# Nanobody substitutions against a Mycena lipid transfer protein

The target is the phosphatidylglycerol/phosphatidylinositol transfer protein from Mycena.

Target sequence: MLLRIFALLVGFLNFVHAWEYVNCGTGLIDIESIVLQPEIPIAGEQLTVTIKGRATQTIEARATADVTVKLGLVKLIQKRFDVCAEVARLPGLGISCPVEDREWHTIQQTVTLPKEIPKSKFNIQVRGSTAKNEPMLCLDLKLDFMSSAGSIFRAPF

Starting nanobody, numbered sequentially along the chain: QVQLQESGGGLVQTGGSLRLSCKASGRTSSIVFVAWSRQAPGKQREFVASILRVDGRTYYSGSVKGRFTVSRDNAKETVYLQMNDLKPEDSAVYYCAAMPFLDDDWPIDDPFYWGRGTQVTVSS

Structure prediction before any mutation:
């Protein structure tokens, strides 16, 4: 009994996130989980992102998402997306706009990372707004590694 | 549009040095990041080194760290790759790639503009 409990605690303490996110939103979109595979993104290889979430209110046409990607303090990407146009472009999501249900959905997307992207710490901000410019989604993501004893990955830069 | 032109390649003996240049023209003020990659015959393209335009931070692959140095001259819109202690396995076509700041004016699905490459051959 005691030895099994200790082994679970040691296993948990050795689990190190290669990345983290903060949901700073007001609850219009609930995010249960975001999972990256591999947990440490590899330049030139595929990255699969799986998001489980739900809308607690209707997501209307013309809702937007502003995405900012930074390497340290240097902005690399700053783009505005039409949420419903992006939903329509991604086959197999199982959702359509306007998003009127209040069901949990799992969204999975696979991208190939360019080989030339530096292997460094990235900060990603996502800011979603309704068609009336009201806050809808707020995520801050860090692709970062803690220097704890259980760290599996460290950025080589 | 951004156009890139590499130069400075050639034939060199093992242990020798070369300096590659990547000259940018066009909308060069939008460039935030320049990378050097190389491709040997029958192999996949591999990352070599890169530099951020704004703050000059540099990144190196493990195979070249300590031997190669990337640098910039923003007034000339040129990025350099100083290659020292060259080895036969460094023989490849070297490409530069530039990433602009990807705002709403730039496509995100094609983030890099590429040069035509310059051949580096290291003889034994």
């Amino acid at each position: 009994m005691l030895l099994r409990i200790f082994a679970l605690l040691v296993g948990f303490l050795n689990f190190v996130h290669a990345w983290e996110y903060v949901n700073c939103g007001t609850g219009l979109i609930d995010i249960e989980s975001i999972v990256l595979q591999p947990e440490i993104p590899i330049a030139g290889e595929q990255l699969t992102v799986t998001i489980k979430g739900r809308a607690t209110q209707t997501i209307e046409a013309r809702a937007t998402a502003d995405v900012t990607v930074k390497l340290g303090l240097v902005k690399l990407i700053q783009k505005r997306f039409d949420v419903c146009a992006e939903v329509a472009r991604l086959p197999g999501l199982g959702i359509s706009c306007p998003v009127e249900d209040r069901e949990w959905h799992t969204i999975q997307q696979t991208v190939t990372l360019p080989k030339e992207i530096p292997k460094s710490k990235f900060n990603i901000q996502v800011r979603g707004s309704t068609a009336k410019n009201e806050p809808m989604l707020c995520l801050d993501l860090k692709l970062d590694f803690m220097s704890s004893a259980g760290s599996i990955f460290r950025a080589p830069f | 549009q951004v156009q890139l032109q590499e130069s400075g390649g050639g034939l060199v003996q093992t242990g020798g040095s070369l300096r590659l240049s990547c000259k940018a023209s066009g909308r060069t003020s939008s460039i935030v990041f320049v990378a050097w990659s190389r491709q040997a015959p029958g192999k996949q393209r591999e990352f070599v080194a890169s530099i951020l335009r704004v703050d000059g931070r540099t990144y190196y692959s493990g195979s070249v760290k300590g031997r190669f140095t990337v640098s910039r001259d923003n007034a000339k819109e040129t990025v350099y790759l100083q290659m020292n202690d060259l080895k036969p396995e460094d023989s490849a076509v070297y490409y530069c790639a530039a990433m602009p700041f990807l705002d709403d004016d730039w496509p995100i699905d094609d983030p890099f503009y590429w040069g035509r490459g310059t051949q580096v051959t290291v003889s034994s």

Every structure and binding outcome described here comes from computational prediction rather than measurement.

## Round 1: F33R and L102K

In the starting nanobody, the first reference, F33 (CDR1) rests on target P118. L102 (CDR3) touches target I77 and pairs backbones with L76 and Q78. What do two positive charges do here?

Result: Predicted binding is greatly reduced, and no reliable pose emerges. Charges probably suit these nonpolar contacts poorly, though neither substitution is isolated.

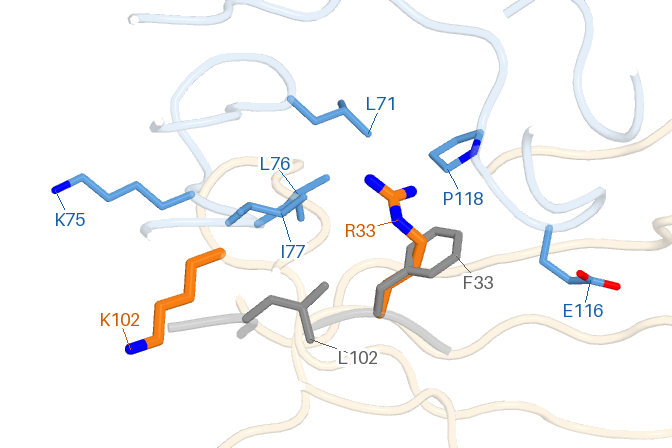
F33R and L102K overlaid on the reference pose, with old side chains gray, new ones orange and target residues, including I77 and P118, blue. Dashes in these pictures mark polar contacts in a single prediction; the text follows the consensus of the predictions, so the two can differ.

## Round 2: F33E and L102G

What if F33, against target P118, becomes acidic while L102 loses the side chain touching target I77?

Result: The pair is computed to be highly unfavorable and cannot be placed confidently. Lost nonpolar packing and a more flexible CDR3 backbone could both contribute.

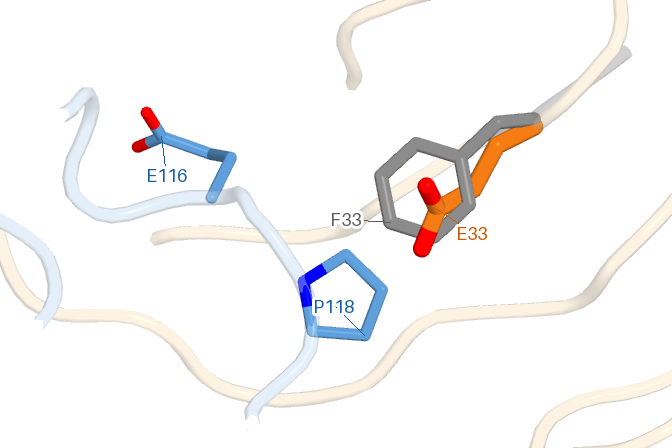
F33E overlaid on the reference pose, near target E116 and P118.

## Round 3: F101W and L102I

F101 in CDR3 lies along target strand K75–Q78, and L102 touches target I77. How do a larger ring and a leucine isomer fare?

Result: The variant underperforms in silico. Both positions keep their partners, so the contacts do not explain the decline.

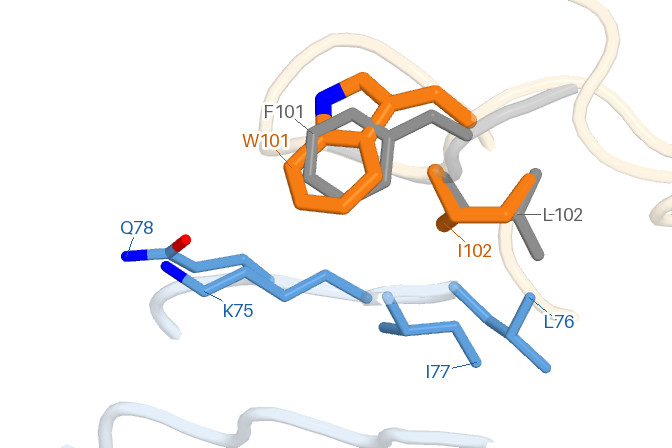
F101W and L102I beside target K75, L76, I77 and Q78.

## Round 4: F101P

What happens when proline replaces the F101 ring that covers target K75–Q78?

Result: F101P is predicted to impair binding. P101 makes no lasting contact, L102 loses its backbone pairing and Y59 leaves target L71, although F47 and M99 gain packing on target E116 and I77, respectively. Proline probably distorts the loop as well as removing the ring.

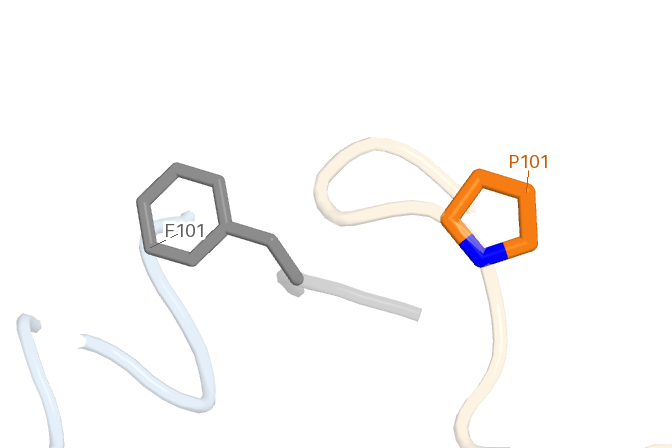
F101P, with the earlier nanobody overlaid on the new pose.

## Round 5: F33N

F33 presses on target P118. How does a small, neutral, polar side chain compare?

Result: It is far inferior by the score, with no dependable pose. This isolated substitution suggests that the ring's packing matters, and that its loss could account for rounds 1 and 2.

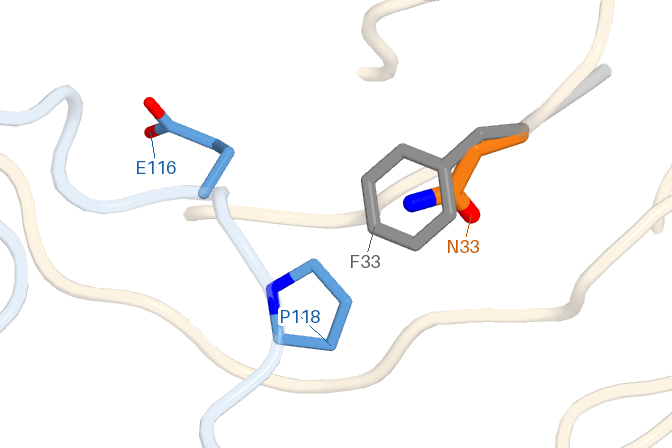
F33N overlaid on the reference pose, near target E116 and P118.

## Round 6: Y59L and D103T

Y59 in CDR2 touches target L71, P118 and S120, while the backbone of D103 in CDR3 hydrogen-bonds to target K79. What follows from replacing both?

Result: Predicted binding is sharply reduced, and the pose is uncertain. Either altered packing or loss of a negative charge near target K79 could be responsible.

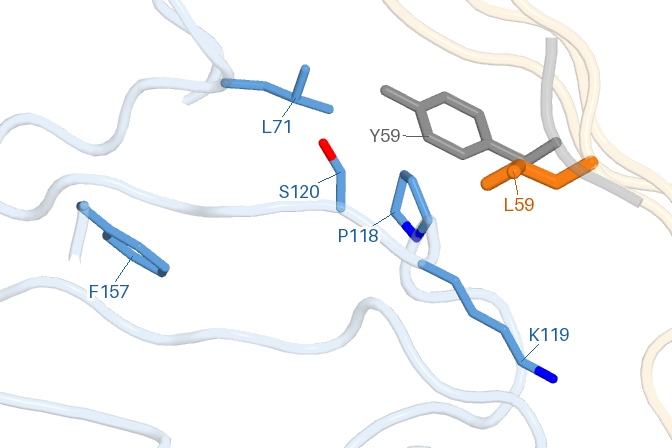
Y59L near target L71, P118, K119 and S120.

## Round 7: Y59N and L102I

Y59, on target L71, P118 and S120, now becomes asparagine, and L102, on target I77, becomes isoleucine. What is the effect?

Result: Predicted binding is essentially unchanged, and the reference stays. N59 hydrogen-bonds to the target K119 backbone, and I102 keeps leucine's contacts. M99 and D104 gain contacts while R57 and I108 lose some, so gains and losses may cancel.

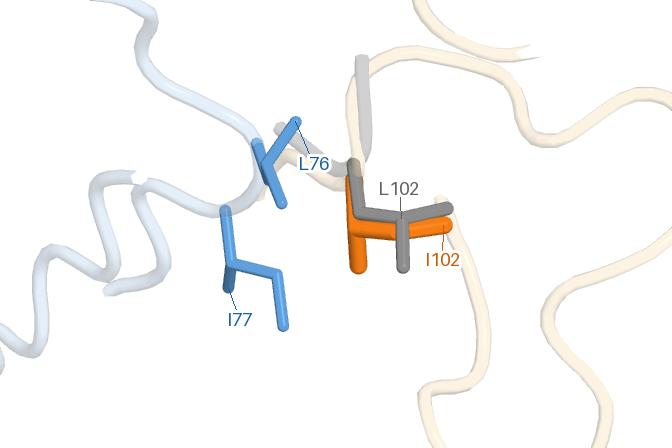
L102I beside target L76 and I77.

## Round 8: R57L

R57 in CDR2 hydrogen-bonds to the backbone of target L71. What does leucine do in its place?

Result: The variant is about level by the score and is not carried forward. L57 has no persistent target contact, suggesting that the hydrogen bond contributes little.

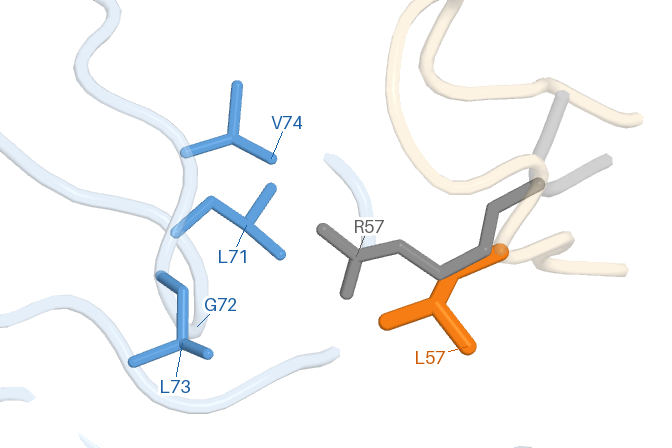
R57L near target L71, G72, L73 and V74.

## Round 9: A35R and D104W

A35 in CDR1 sits against target E116, and D104 in CDR3 hydrogen-bonds to the target R80 backbone. How do larger side chains fare?

Result: They underperform severely in silico, leaving no trustworthy pose. Arginine may lack room despite complementing the charge of target E116, or tryptophan may disturb the contact with the strand.

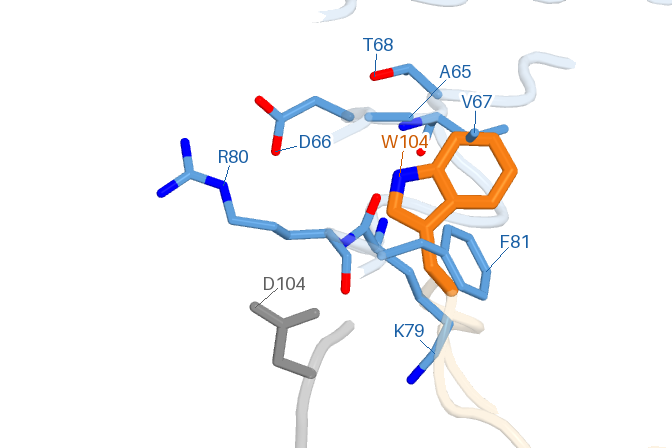
D104W overlaid on the reference pose, near target K79, R80 and F81.

## Round 10: P111Y

P111 in CDR3 only grazes target P114. What does tyrosine change?

Result: P111Y is computed to be strongly unfavorable, with no confident placement. So slight a contact does not explain this; proline may shape the loop, or tyrosine may crowd the interface.

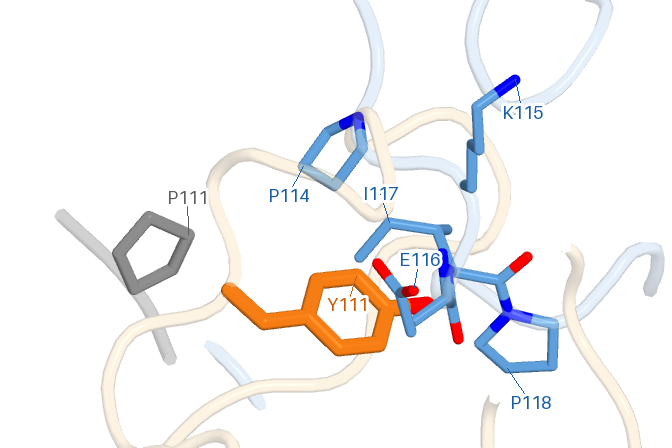
P111Y overlaid on the reference pose, beside target P114–P118.

## Round 11: L52I and M99F

L52 in CDR2 touches target L71, and M99 in CDR3 touches target L76. What comes of reshaping both nonpolar side chains?

Result: Predicted binding is improved, and this variant becomes the reference. I52 packs against target V74, and F99 stays on target L76. F33 also reaches that leucine and the D104 backbone bonds to target K79, while Y59 leaves target L71. A closer hydrophobic fit is plausible, but neither substitution can take sole credit.

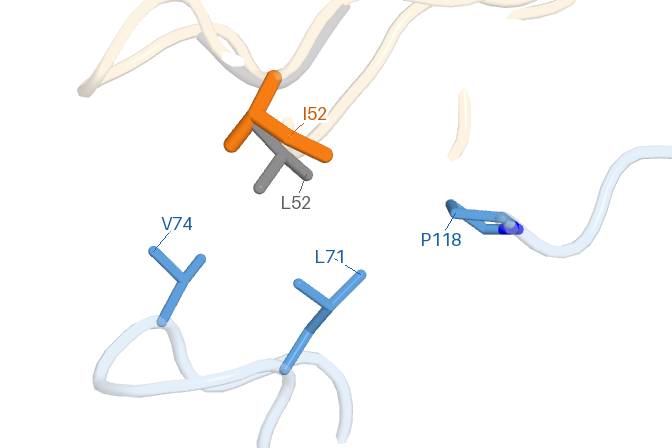
L52I near target L71, V74 and P118.

## Round 12: Y59T and F99V

Y59 now lies on target P118, K119 and S120, and F99 on target L76. How do smaller, branched residues compare?

Result: They are inferior by the score. T59 retains only target K119, V99 scarcely reaches target L76, and F33 loses that leucine. New contacts from R57 and I108 apparently fail to offset the thinner packing.

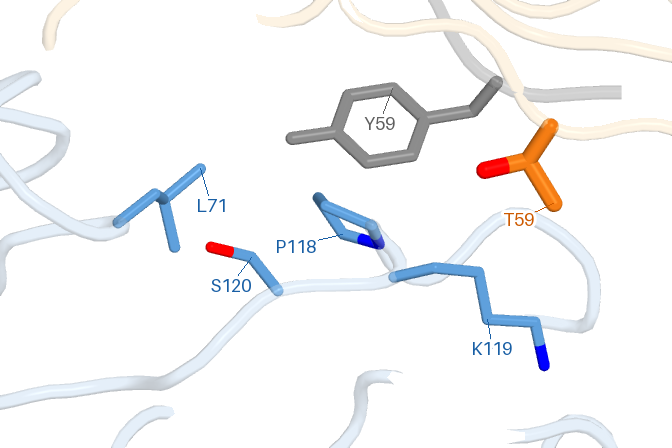
Y59T near target L71, P118, K119 and S120.

## Round 13: F112Y

F112 in CDR3 rests against target P114 and E116. What does an added hydroxyl do?

Result: F112Y is predicted to impair binding greatly, and no reliable pose is found. The hydroxyl may be hard to accommodate here.

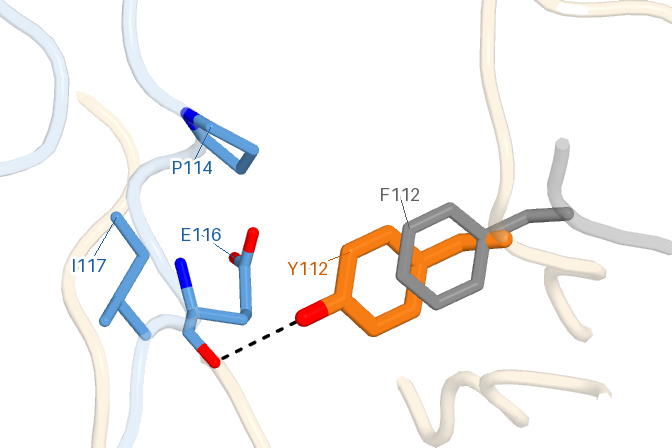
F112Y beside target P114, E116 and I117.

## Round 14: W106S

W106 in CDR3 hydrogen-bonds through its backbone to target K79. What happens when it shrinks to serine?

Result: The variant outperforms the reference in silico and replaces it. S106 keeps the same bond, so the contacts do not explain the gain. A small polar residue may suit a position where the ring has no steady packing against the target.

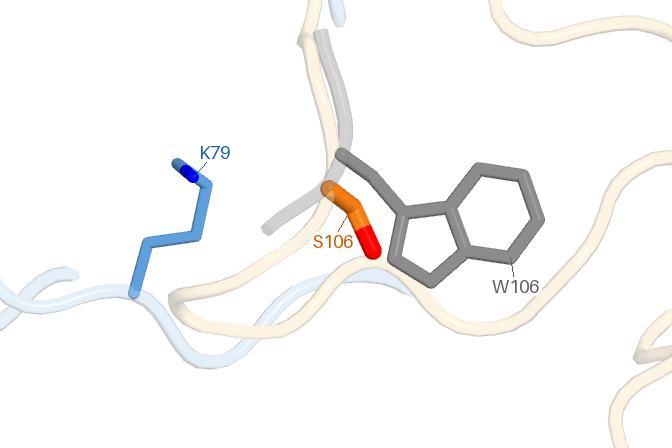
W106S beside target K79.

## Round 15: I52L and S106W

I52 touches target V74, and the S106 backbone bonds to target K79. What if both revert while F99 stays?

Result: The double reversion is far inferior by the score. W106 keeps the bond, but L52 only brushes target L71 and V74. Nanobody V54, R57 and Y59 lose packing on target V74, L71 and K119, respectively. Beyond the cost of undoing round 14, this suggests that isoleucine helps seat CDR2.

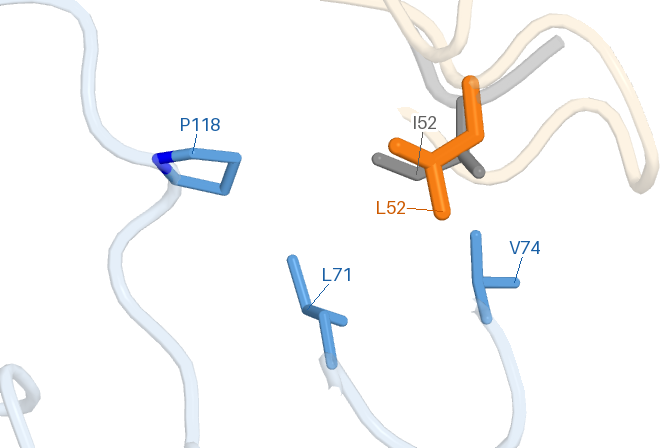
I52L near target L71, V74 and P118.

## Round 16: F112Y

F112 still contacts target P114 and E116. How does tyrosine fare with S106 present?

Result: Predicted binding is reduced. Y112 keeps both contacts and adds a hydrogen bond to the target E116 backbone, but framework F47 loses its contact with that glutamate. The new bond may not repay the cost of burying a hydroxyl and disturbing nearby packing.

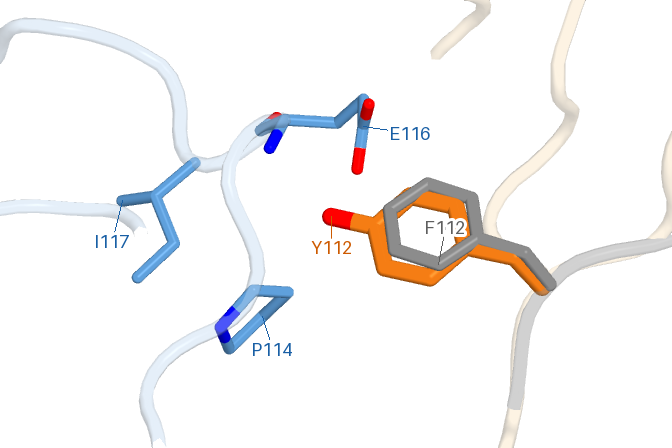
F112Y with target P114, E116 and I117.

## Round 17: L102I

L102 pairs backbones with target L76 and Q78 and touches I77. What does isoleucine do by itself?

Result: The substitution is computed to be roughly neutral and is not kept. All these contacts persist, which points to F101W as the likelier cause of the decline in round 3.

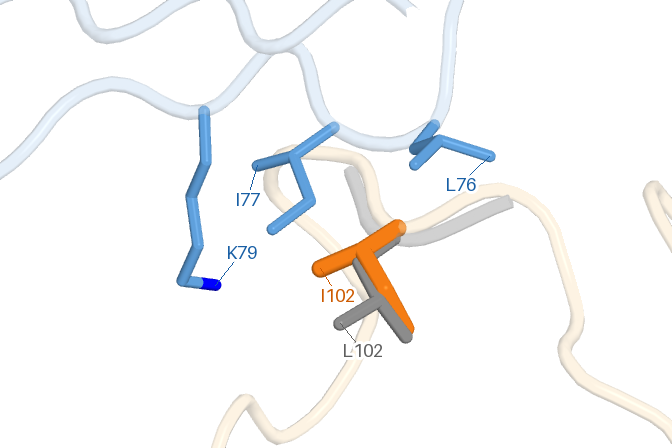
L102I beside target L76, I77 and K79.

## Round 18: Y59K and L102F

Y59 covers target P118–S120, and L102 lies along target L76–Q78. How do lysine and phenylalanine compare?

Result: The pair underperforms by a wide margin in silico, with no dependable pose. Either charge near target P118 or bulk near target I77 could be the cause.

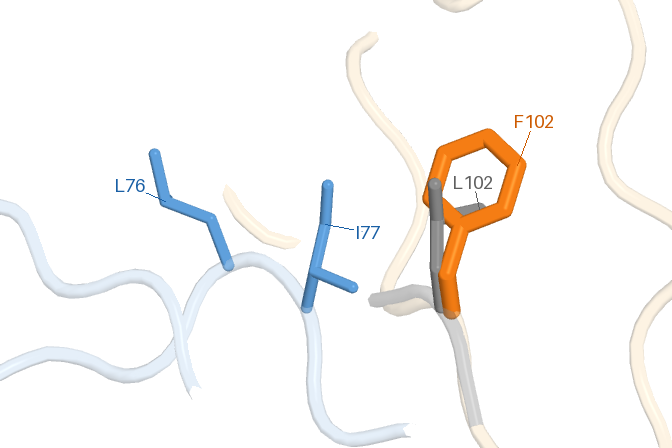
L102F beside target L76 and I77.

## The final design and what the target favors

The best design carries L52I, M99F and W106S, and is far superior to the start by the score.

Final sequence: QVQLQESGGGLVQTGGSLRLSCKASGRTSSIVFVAWSRQAPGKQREFVASIIRVDGRTYYSGSVKGRFTVSRDNAKETVYLQMNDLKPEDSAVYYCAAFPFLDDDSPIDDPFYWGRGTQVTVSS

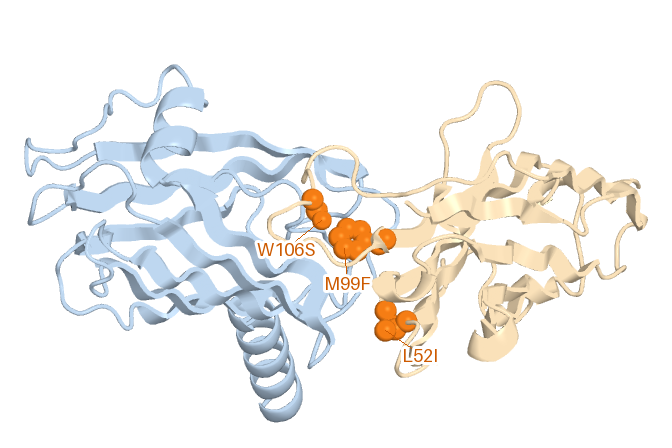
The final complex, with the target pale blue, the nanobody pale orange and the substituted side chains as orange spheres.

The predictions favor a CDR3 that pairs its backbone with target strand L76–Q78, with phenylalanine at 101 and leucine or isoleucine at 102. They also favor nonpolar cover for target V74, L76 and P118, supplied by F33 and the I52/F99 combination. Target K79 is held by backbone hydrogen bonds, and serine is preferred to tryptophan at nanobody position 106. Target E116 takes a salt bridge from nanobody R45, a hydrogen bond from S37 and packing from F47 and W114, all untested framework positions, alongside A35 and F112.

The predictions disfavor a polar residue at nanobody position 33, proline at 101 and tyrosine at 111 or 112. Bulk at 35 and 104, or valine at 99, also looks risky, though only paired substitutions show this. Leucine at 57 is tolerated, as is asparagine at 59 together with L102I, but neither improves predicted binding.